Nanobody substitutions against a DUF4258 protein

The target is a DUF4258 domain-containing protein from Candidatus Aerophobetes bacterium Ae_b3a.

Target sequence: MTLVSPRLEYTMAFDFSRTTSFRLRAKLLRYVILGKKTWRHIIKERHRGHVQYNEKLIRETLQNPDSIRQSEDDLDVYFYIKKAEKYWVGPGISVTTKEFRYLIVVVEKNRRFIITMYTSPKIQGGKQIWP

Starting nanobody, numbered sequentially: EVQLQESGGGLVQAGGSLRLSCAASGRTRRRYFMGWFRQAPGKEREFVAEIFLLVGPTYYADSVKGRFTISRDNAKNTVYLQMNSLKPEDTAVYYCAAWRAPPSDSTYWGQGTQVTVSS

This is the structural model for those sequences.
């Protein structure tokens, strides 16, 4: 039996060979900045995760989030949140389990920097401010 | 300035458990990562675990997944490493580290605590 519906992309997203940052469109803030060192930390320490970070998903999360939350512990922090579907294909007999994980892009509001991003099965923390 | 003090190291038999603590002093803010690295004699320092203090996502080296758990107590500015099912290969000096992102910041290091796992 062969599962033919791959859901996970392993493509490295942003190419910093000719720039040290990208300016990305973002709901509410107009744009946010992704720096090279931030991206390097994200992929260096977390690239073995099951949810593949890619440029399209990150841009969609910033431009068309499911929600934006403000951290109650740090009012200068926004969480841009989008549900991402993931399908798992195991070796041998394939069992497809529809799995949802949230991509959370963490943004410093005043300086418009992406601080980090991560995935989680749950949304934890913050007060919803959009929609 | 951030200063880090590790504690909880020691000698333990294989299969045993230890809990390391890292107390931070100075201006440790919610936008810090804190984590653990280890260095065995003759080897390079290697990543063990990290946590983002603001919201708590955690990451682990493959060699410790399922056995080690990093956690935080932000009220005490302290991060913990619970180490279970210890193996002789886990023998090392364990260093606490802290760093801010972004923009790029220097990494702050503790002085280390020895963990020795005997068979």
């Amino acid at each position: 039996m062969t599962l033919v519906s791959p859901r996970l992309e392993y493509t490295m997203a942003f190419d910093f060979s000719r720039t040290t940052s990208f300016r990305l469109r973002a709901k509410l803030l107009r744009y946010v900045i992704l720096g090279k060192k931030t991206w390097r930390h994200i992929i260096k320490e977390r690239h073995r995760g099951h949810v593949q970070y890619n440029e399209k998903l990150i841009r969609e999360t910033l431009q068309n989030p499911d929600s934006i939350r403000q951290s109650e512990d740090d009012l200068d922090v926004y969480f841009y949140i989008k549900k991402a579907e993931k399908y798992w294909v195991g070796p041998g007999i394939s069992v497809t389990t529809k799995e949802f994980r949230y991509l959370i892009v963490v943004v410093e509001k005043n300086r418009r920097f992406i601080i980090t991003m991560y995935t989680s099965p749950k949304i934890q923390g913050g007060k919803q401010i959009w929609p | 300035e951030v200063q880090l003090q590790e504690s909880g190291g020691g000698l333990v038999q294989a299969g045993g458990s230890l809990r390391l603590s890292c107390a931070a002093s100075g201006r440790t803010r919610r936008r810090y990562f804190m984590g653990w690295f280890r260095q065995a004699p003759g080897k390079e320092r290697e990543f063990v675990a990290e946590i983002f203090l603001l919201v708590g996502p955690t990451y682990y080296a493959d060699s410790v997944k399922g056995r080690f758990t990093i956690s935080r107590d932000n009220a005490k500015n302290t991060v913990y490493l619970q180490m279970n099912s210890l193996k002789p290969e886990d023998t090392a000096v364990y260093y606490c580290a802290a760093w801010r992102a972004p923009p790029s910041d220097s990494t702050y290091w503790g002085q280390g605590t020895q963990v020795t796992v005997s068979s």

All structures and binding effects here are computed predictions, not experimental measurements.

The nanobody's Glu50, in CDR2, hydrogen-bonds to the target's His41 and forms a salt bridge with Arg46, close to the like-charged Glu45. How does E50T compare with its parent, the best design so far? It falls far short in predicted affinity, with no reliable placement on the target. Threonine is short and neutral, so it probably cannot replace those bonds.

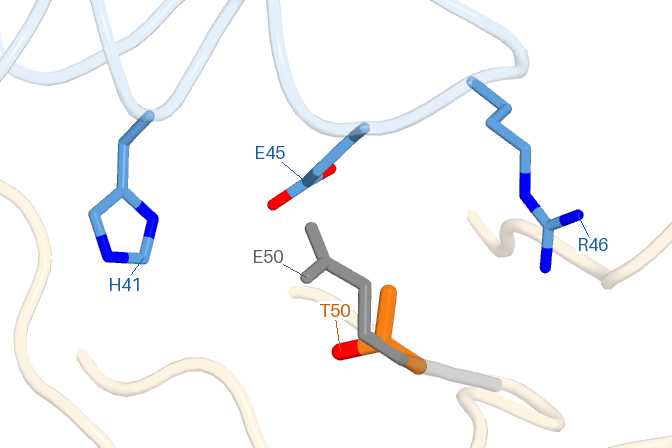
E50T beside target His41, Glu45 and Arg46, with the old side chain gray, the new one orange and target residues blue. The close-ups each come from a single predicted structure, whose polar contacts are dashed; a bond that most other predictions lack is treated as absent in the text.

Does E50R, reversing the charge that pairs with the target's Arg46, favor or disfavor binding? It disfavors predicted binding. Arginine forms a salt bridge with the target's Glu45 instead, apparently a poor trade for His41 and Arg46.

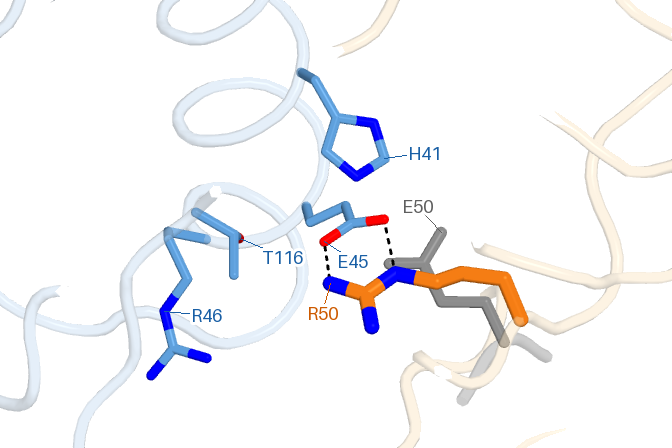
E50R with target His41, Glu45 and Arg46.

Also in CDR2, Phe52 rests against the target's Ile115 and Thr116, Pro57 meets Tyr118, and Tyr59 skims Glu45, Arg46, Met117 and Tyr118. Is the nanobody improved by F52S+P57L+Y59E? It appears not; predicted binding worsens greatly. Leu57 keeps its contact, but Ser52 has no lasting partner, and Glu59 pairs with the target's Arg48 while approaching Glu45. Lost aromatic packing and charge repulsion may both contribute.

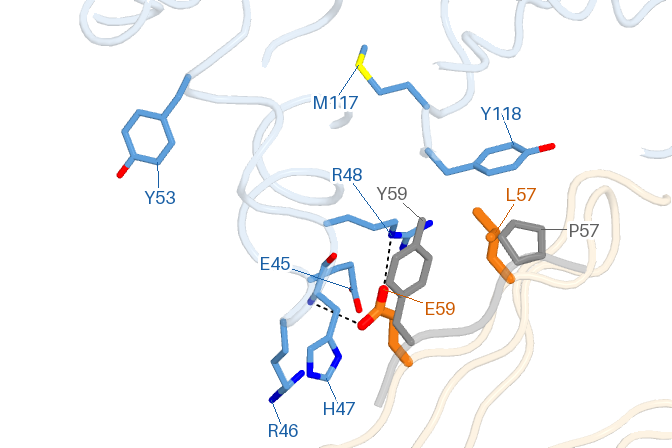
Y59E and P57L with target Glu45, Arg48 and Tyr118.

Phe33 in CDR1 lies against the target's His41 and Thr116, Glu50 bonds to His41 and Arg46, and Tyr59 sits at the margin. True or false: F33Q+E50I+Y59E weakens binding? True, it is predicted to be much weaker, and the complex cannot be modelled with confidence. Losing Glu50 could suffice, judging by E50T.

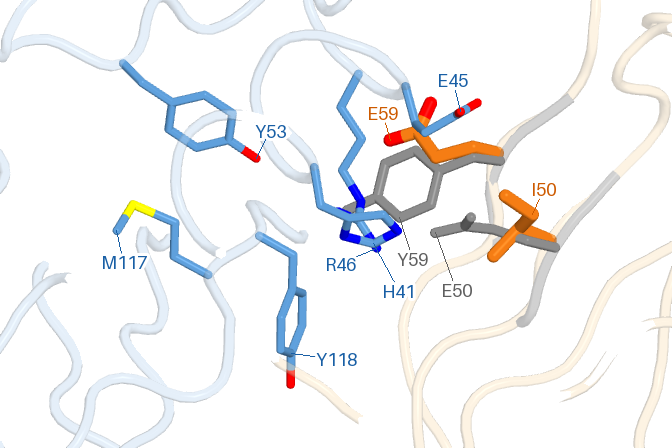
Y59E and E50I laid onto the parent's pose, near target His41, Glu45 and Arg46.

Phe52 and CDR3's Pro102 both touch the target's Ile115. How does F52L+P102R compare with the parent? Its computed affinity is far lower. Leu52 keeps Ile115, but both it and Phe33 lose the target's Thr116. Arg102 lies against the target's Phe113 and Arg111, so repulsion between arginines may compound the thinner packing.

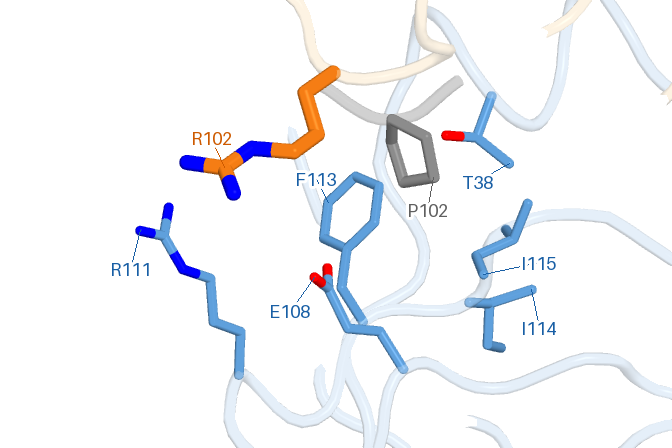
P102R with target Arg111, Phe113 and Ile115.

Does P102T, replacing only that proline beside the target's Ile115, favor or disfavor binding? It does neither appreciably in the prediction, and the parent stays. Thr102 meets the target's Phe113, while the nanobody's Arg31 picks up Ile115 and Arg100 pairs with Glu108. Proline seems dispensable here.

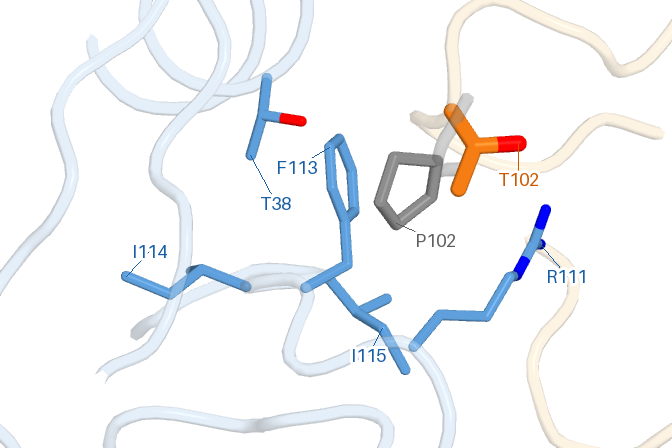
P102T with target Phe113 and Ile115.

Phe33 contacts the target's His41 and Thr116, and CDR2's Leu54 covers Val77 and Phe79. Does F33Y+L54I improve the nanobody? It appears not; modelled binding worsens. Tyr33 keeps His41 and hydrogen-bonds to Thr116, and Ile54 keeps both partners, so the contacts do not explain the decline.

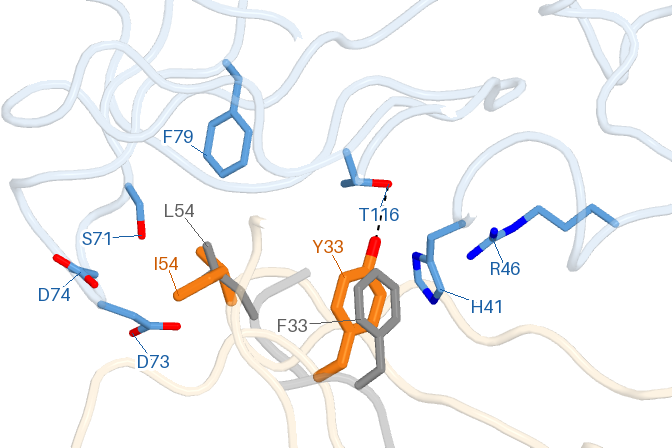
L54I and F33Y with target His41, Phe79 and Thr116.

Phe33 and Phe52 together cover the target's His41, Ile115 and Thr116. True or false: F33W+F52H weakens binding? True, predicted binding is far weaker, and no dependable arrangement emerges. Tryptophan may crowd this patch, or histidine may be too polar for it.

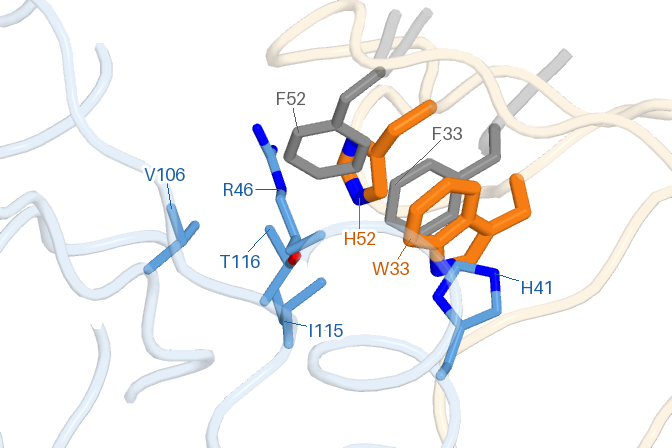
F33W and F52H with target His41, Ile115 and Thr116.

Pro57 touches the target's Tyr118 and Pro102 touches Ile115, while CDR3's Ser104 has no regular partner. How does P57I+P102S+S104D compare with the parent? It outperforms it in predicted affinity and becomes the new parent. Ile57 keeps Tyr118, Ser102 meets the target's Phe113 and hydrogen-bonds to Arg111, and Asp104 just reaches Arg111. Polar and acidic partners plausibly suit that arginine, though no single substitution can be credited.

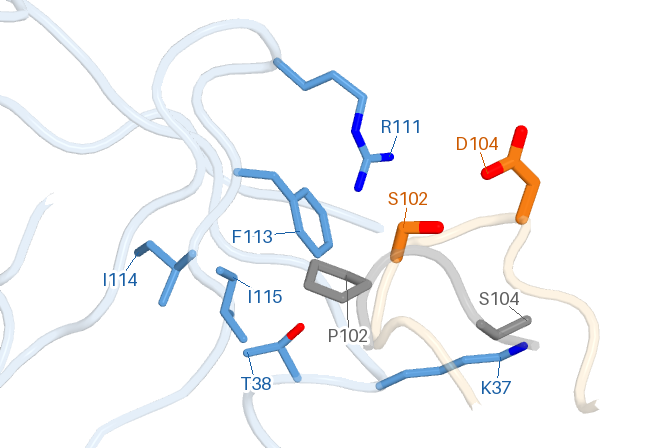
P102S and S104D with target Arg111, Phe113 and Ile115.

Phe33 now contacts the target's His41, Ile115 and Thr116, Tyr59 lies along Arg46, His47 and Arg48, and CDR3's Trp99 grazes Arg46. Does F33V+Y59F+W99Y favor or disfavor binding? Neither, by prediction, so the parent is kept. Val33 shifts to the target's Ile42 and Phe59 keeps only light contact, while Tyr99 hydrogen-bonds to Thr38 and meets His41 and Ile42. Gains on this helix may offset the losses.

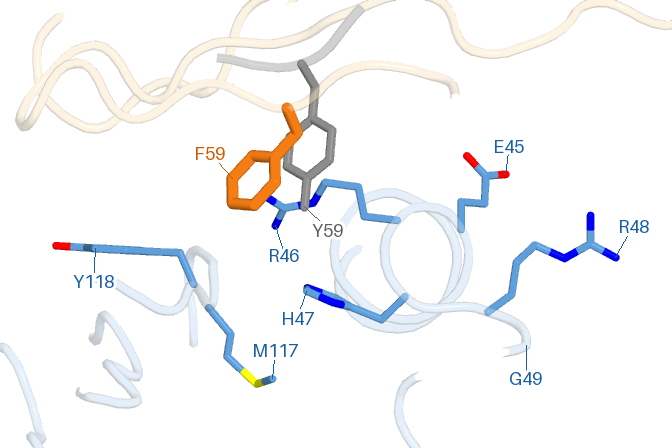
Y59F with target Arg46, His47 and Tyr118.

Next to the lightly engaged Trp99, Arg100 forms a salt bridge with the target's Glu108 but sits near Arg111. Is the nanobody improved by W99F+R100S? It appears so in the prediction, and both substitutions carry forward. Phe99 brushes the target's His41, Ser100 brushes Lys37, and the nanobody's Asp105 gains a salt bridge with Arg111. Removing a positive charge from CDR3 may help, although the nanobody's Arg30 now approaches Arg111.

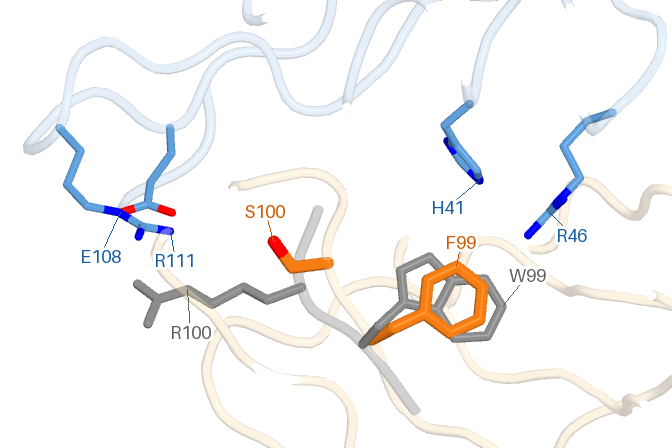
R100S and W99F with target His41, Glu108 and Arg111.

Arg29 in CDR1 forms a salt bridge with the target's Asp76. True or false: R29S weakens binding? False, binding is predicted to strengthen, making this the parent. Ser29 has no steady partner, but Arg31 regains salt bridges it had at the start with the target's Asp74 and Asp76, and Arg30 leaves Arg111. The neighboring arginines may have been competing for one acidic patch.

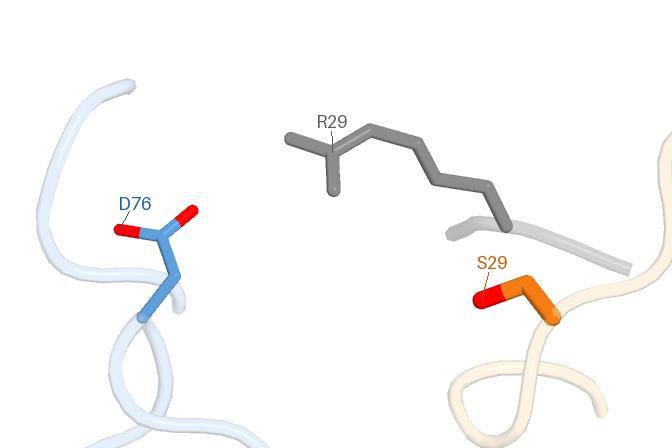
R29S with target Asp76.

Glu50 still bonds to the target's His41 and Arg46. How does E50Y measure up to the parent? It falls far short in computed affinity. Tyrosine keeps a hydrogen bond to His41 but cannot form the salt bridge, and the nanobody's Phe47 also loses Arg46. As with the other replacements here, the missing negative charge is a likely cause.

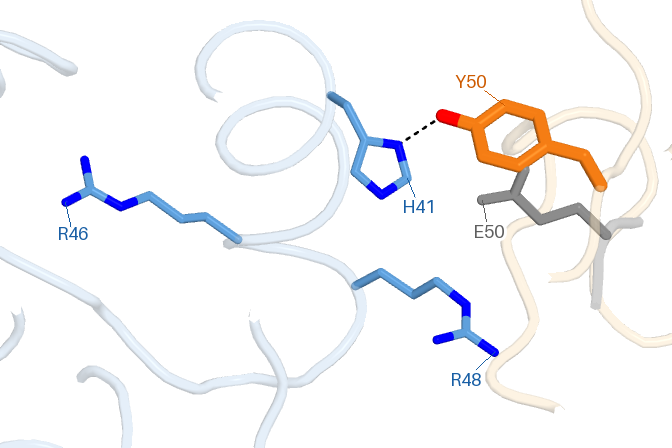
E50Y with target His41, Arg46 and Arg48.

Ile57 rests on the target's Tyr118, and Ser100 makes a backbone hydrogen bond with Lys37. Does I57P+S100V favor or disfavor binding? It strongly disfavors predicted binding. Pro57 still meets Tyr118, but Val100 loses the hydrogen bond, and Arg31 loses packing against the target's Asp76, Val77 and Glu108. Either substitution might unsettle its loop.

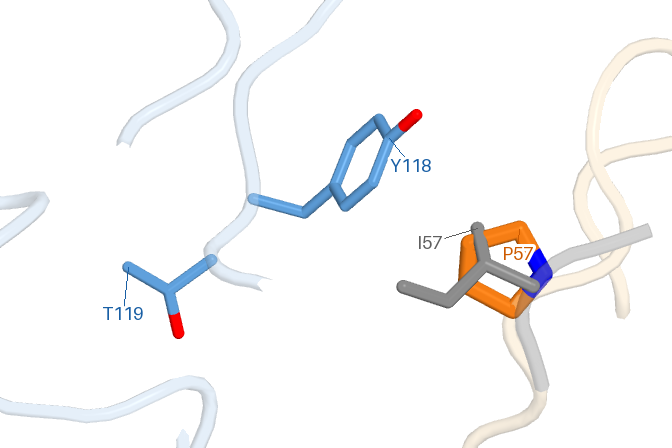
I57P with target Tyr118 and Thr119.

Leu54 now lies against the target's Asp73 and Val77, and Ile57 against Tyr118. Does L54V+I57T improve the nanobody? It appears not; expected binding drops sharply. Val54 only skims the target's loop at Ser71, Asp73 and Asp74, while Thr57 keeps Tyr118. Both side chains are smaller, probably burying less hydrophobic surface.

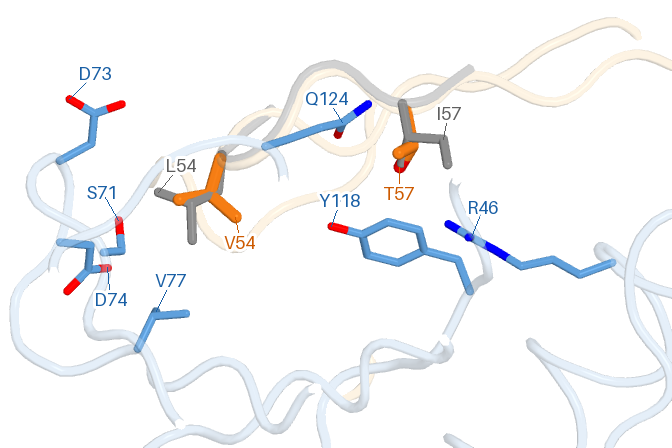
L54V and I57T with target Asp73, Val77 and Tyr118.

In CDR1, Thr28 has no stable contact, while Arg31 forms salt bridges with the target's Asp74, Asp76 and Glu108. In CDR3, Ser100 bonds to Lys37. True or false: T28L+R31N+S100G weakens binding? True, the prediction is weaker binding. Leu28 stays unengaged and Gly100 keeps the backbone bond, but Asn31 touches only the target's Ile115. The lost salt bridges are the likeliest cost, though Phe99 and Asp105 also lose contacts with the target's helix.

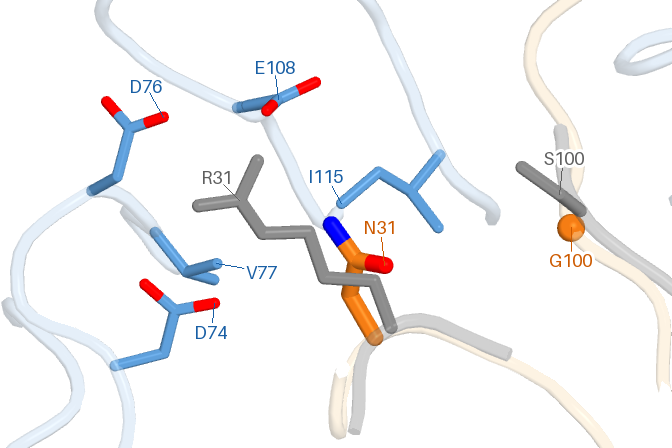
R31N and S100G with target Asp74, Asp76, Glu108 and Ile115.

Arg31 holds that acidic cluster, and Phe33 meets the target's His41 and Thr116. How does R31Y+F33T compare with the parent? Its predicted affinity is lower. Tyr31 finds no lasting partner, Thr33 only grazes His41, and the nanobody shifts, taking Phe52 off the target's Ile115. This fits an anchoring role for Arg31, although neither substitution is isolated.

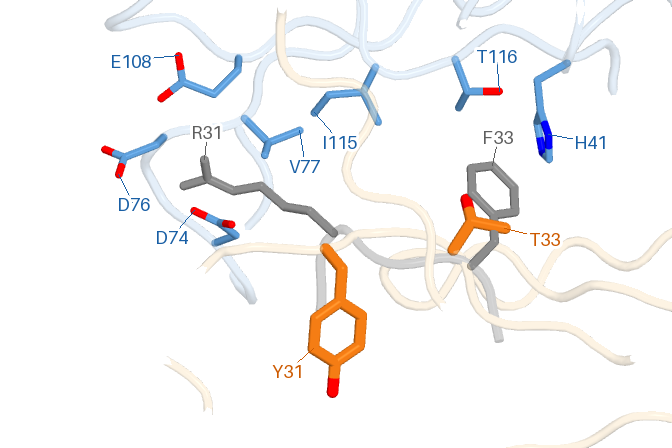
R31Y and F33T with target His41, Asp74, Asp76 and Glu108.

Phe52 covers the target's Val106, Ile115 and Thr116. Does F52V favor or disfavor binding? It heavily disfavors modelled binding. Valine scarcely reaches Thr116, and Arg31 loses packing against the target's Asp76 and Val77. This strand surface seems to need a broad, nonpolar ring, consistent with the designs carrying serine, leucine or histidine here.

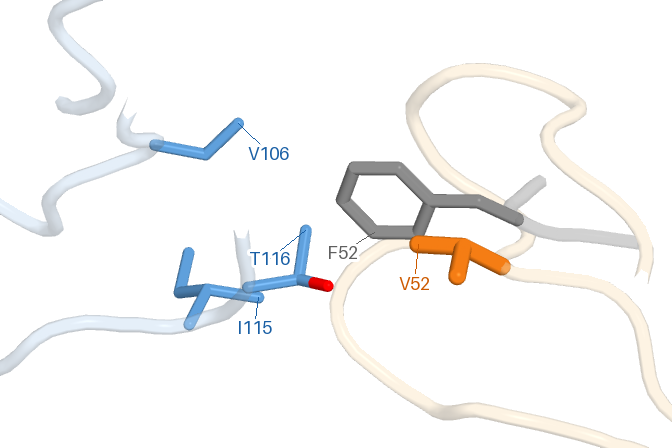
F52V with target Val106, Ile115 and Thr116.

The best design overall carries R29S+P57I+W99F+R100S+P102S+S104D. It is predicted to bind far better than the starting nanobody, with a confidently modelled interface.

Final sequence: EVQLQESGGGLVQAGGSLRLSCAASGRTSRRYFMGWFRQAPGKEREFVAEIFLLVGITYYADSVKGRFTISRDNAKNTVYLQMNSLKPEDTAVYYCAAFSASPDDSTYWGQGTQVTVSS

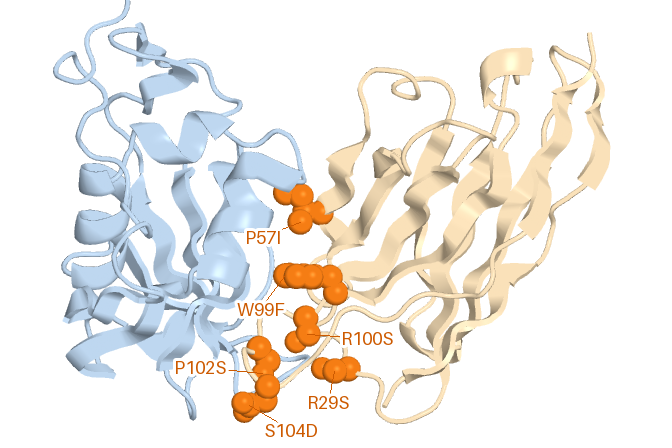
The final complex, with the target pale blue, the nanobody pale orange and side chains that differ from the start as orange spheres.

What does this target want from a binder? The predictions most clearly favor glutamate at nanobody position 50, facing the target's His41 and Arg46, and phenylalanine at 52, covering Val106, Ile115 and Thr116. They also favor arginine at 31 for the target's Asp74, Asp76 and Glu108, with serine preferred to another arginine at 29.

Evidence from combined substitutions supports hydrophobic side chains along the target's strands, with Leu54 on Val77 and Ile57 on Tyr118. Phe33 suits the target's His41 and Thr116, though valine is tolerated alongside other changes. In CDR3, the predictions favor Phe99 against the target's Lys37 and His41, with small polar or acidic residues at 100, 102 and 104 toward Lys37 and Arg111.

They argue against losing the charge at 31 or 50, shrinking the hydrophobic side chains of CDR2, and placing arginine in CDR3 near the target's Arg111.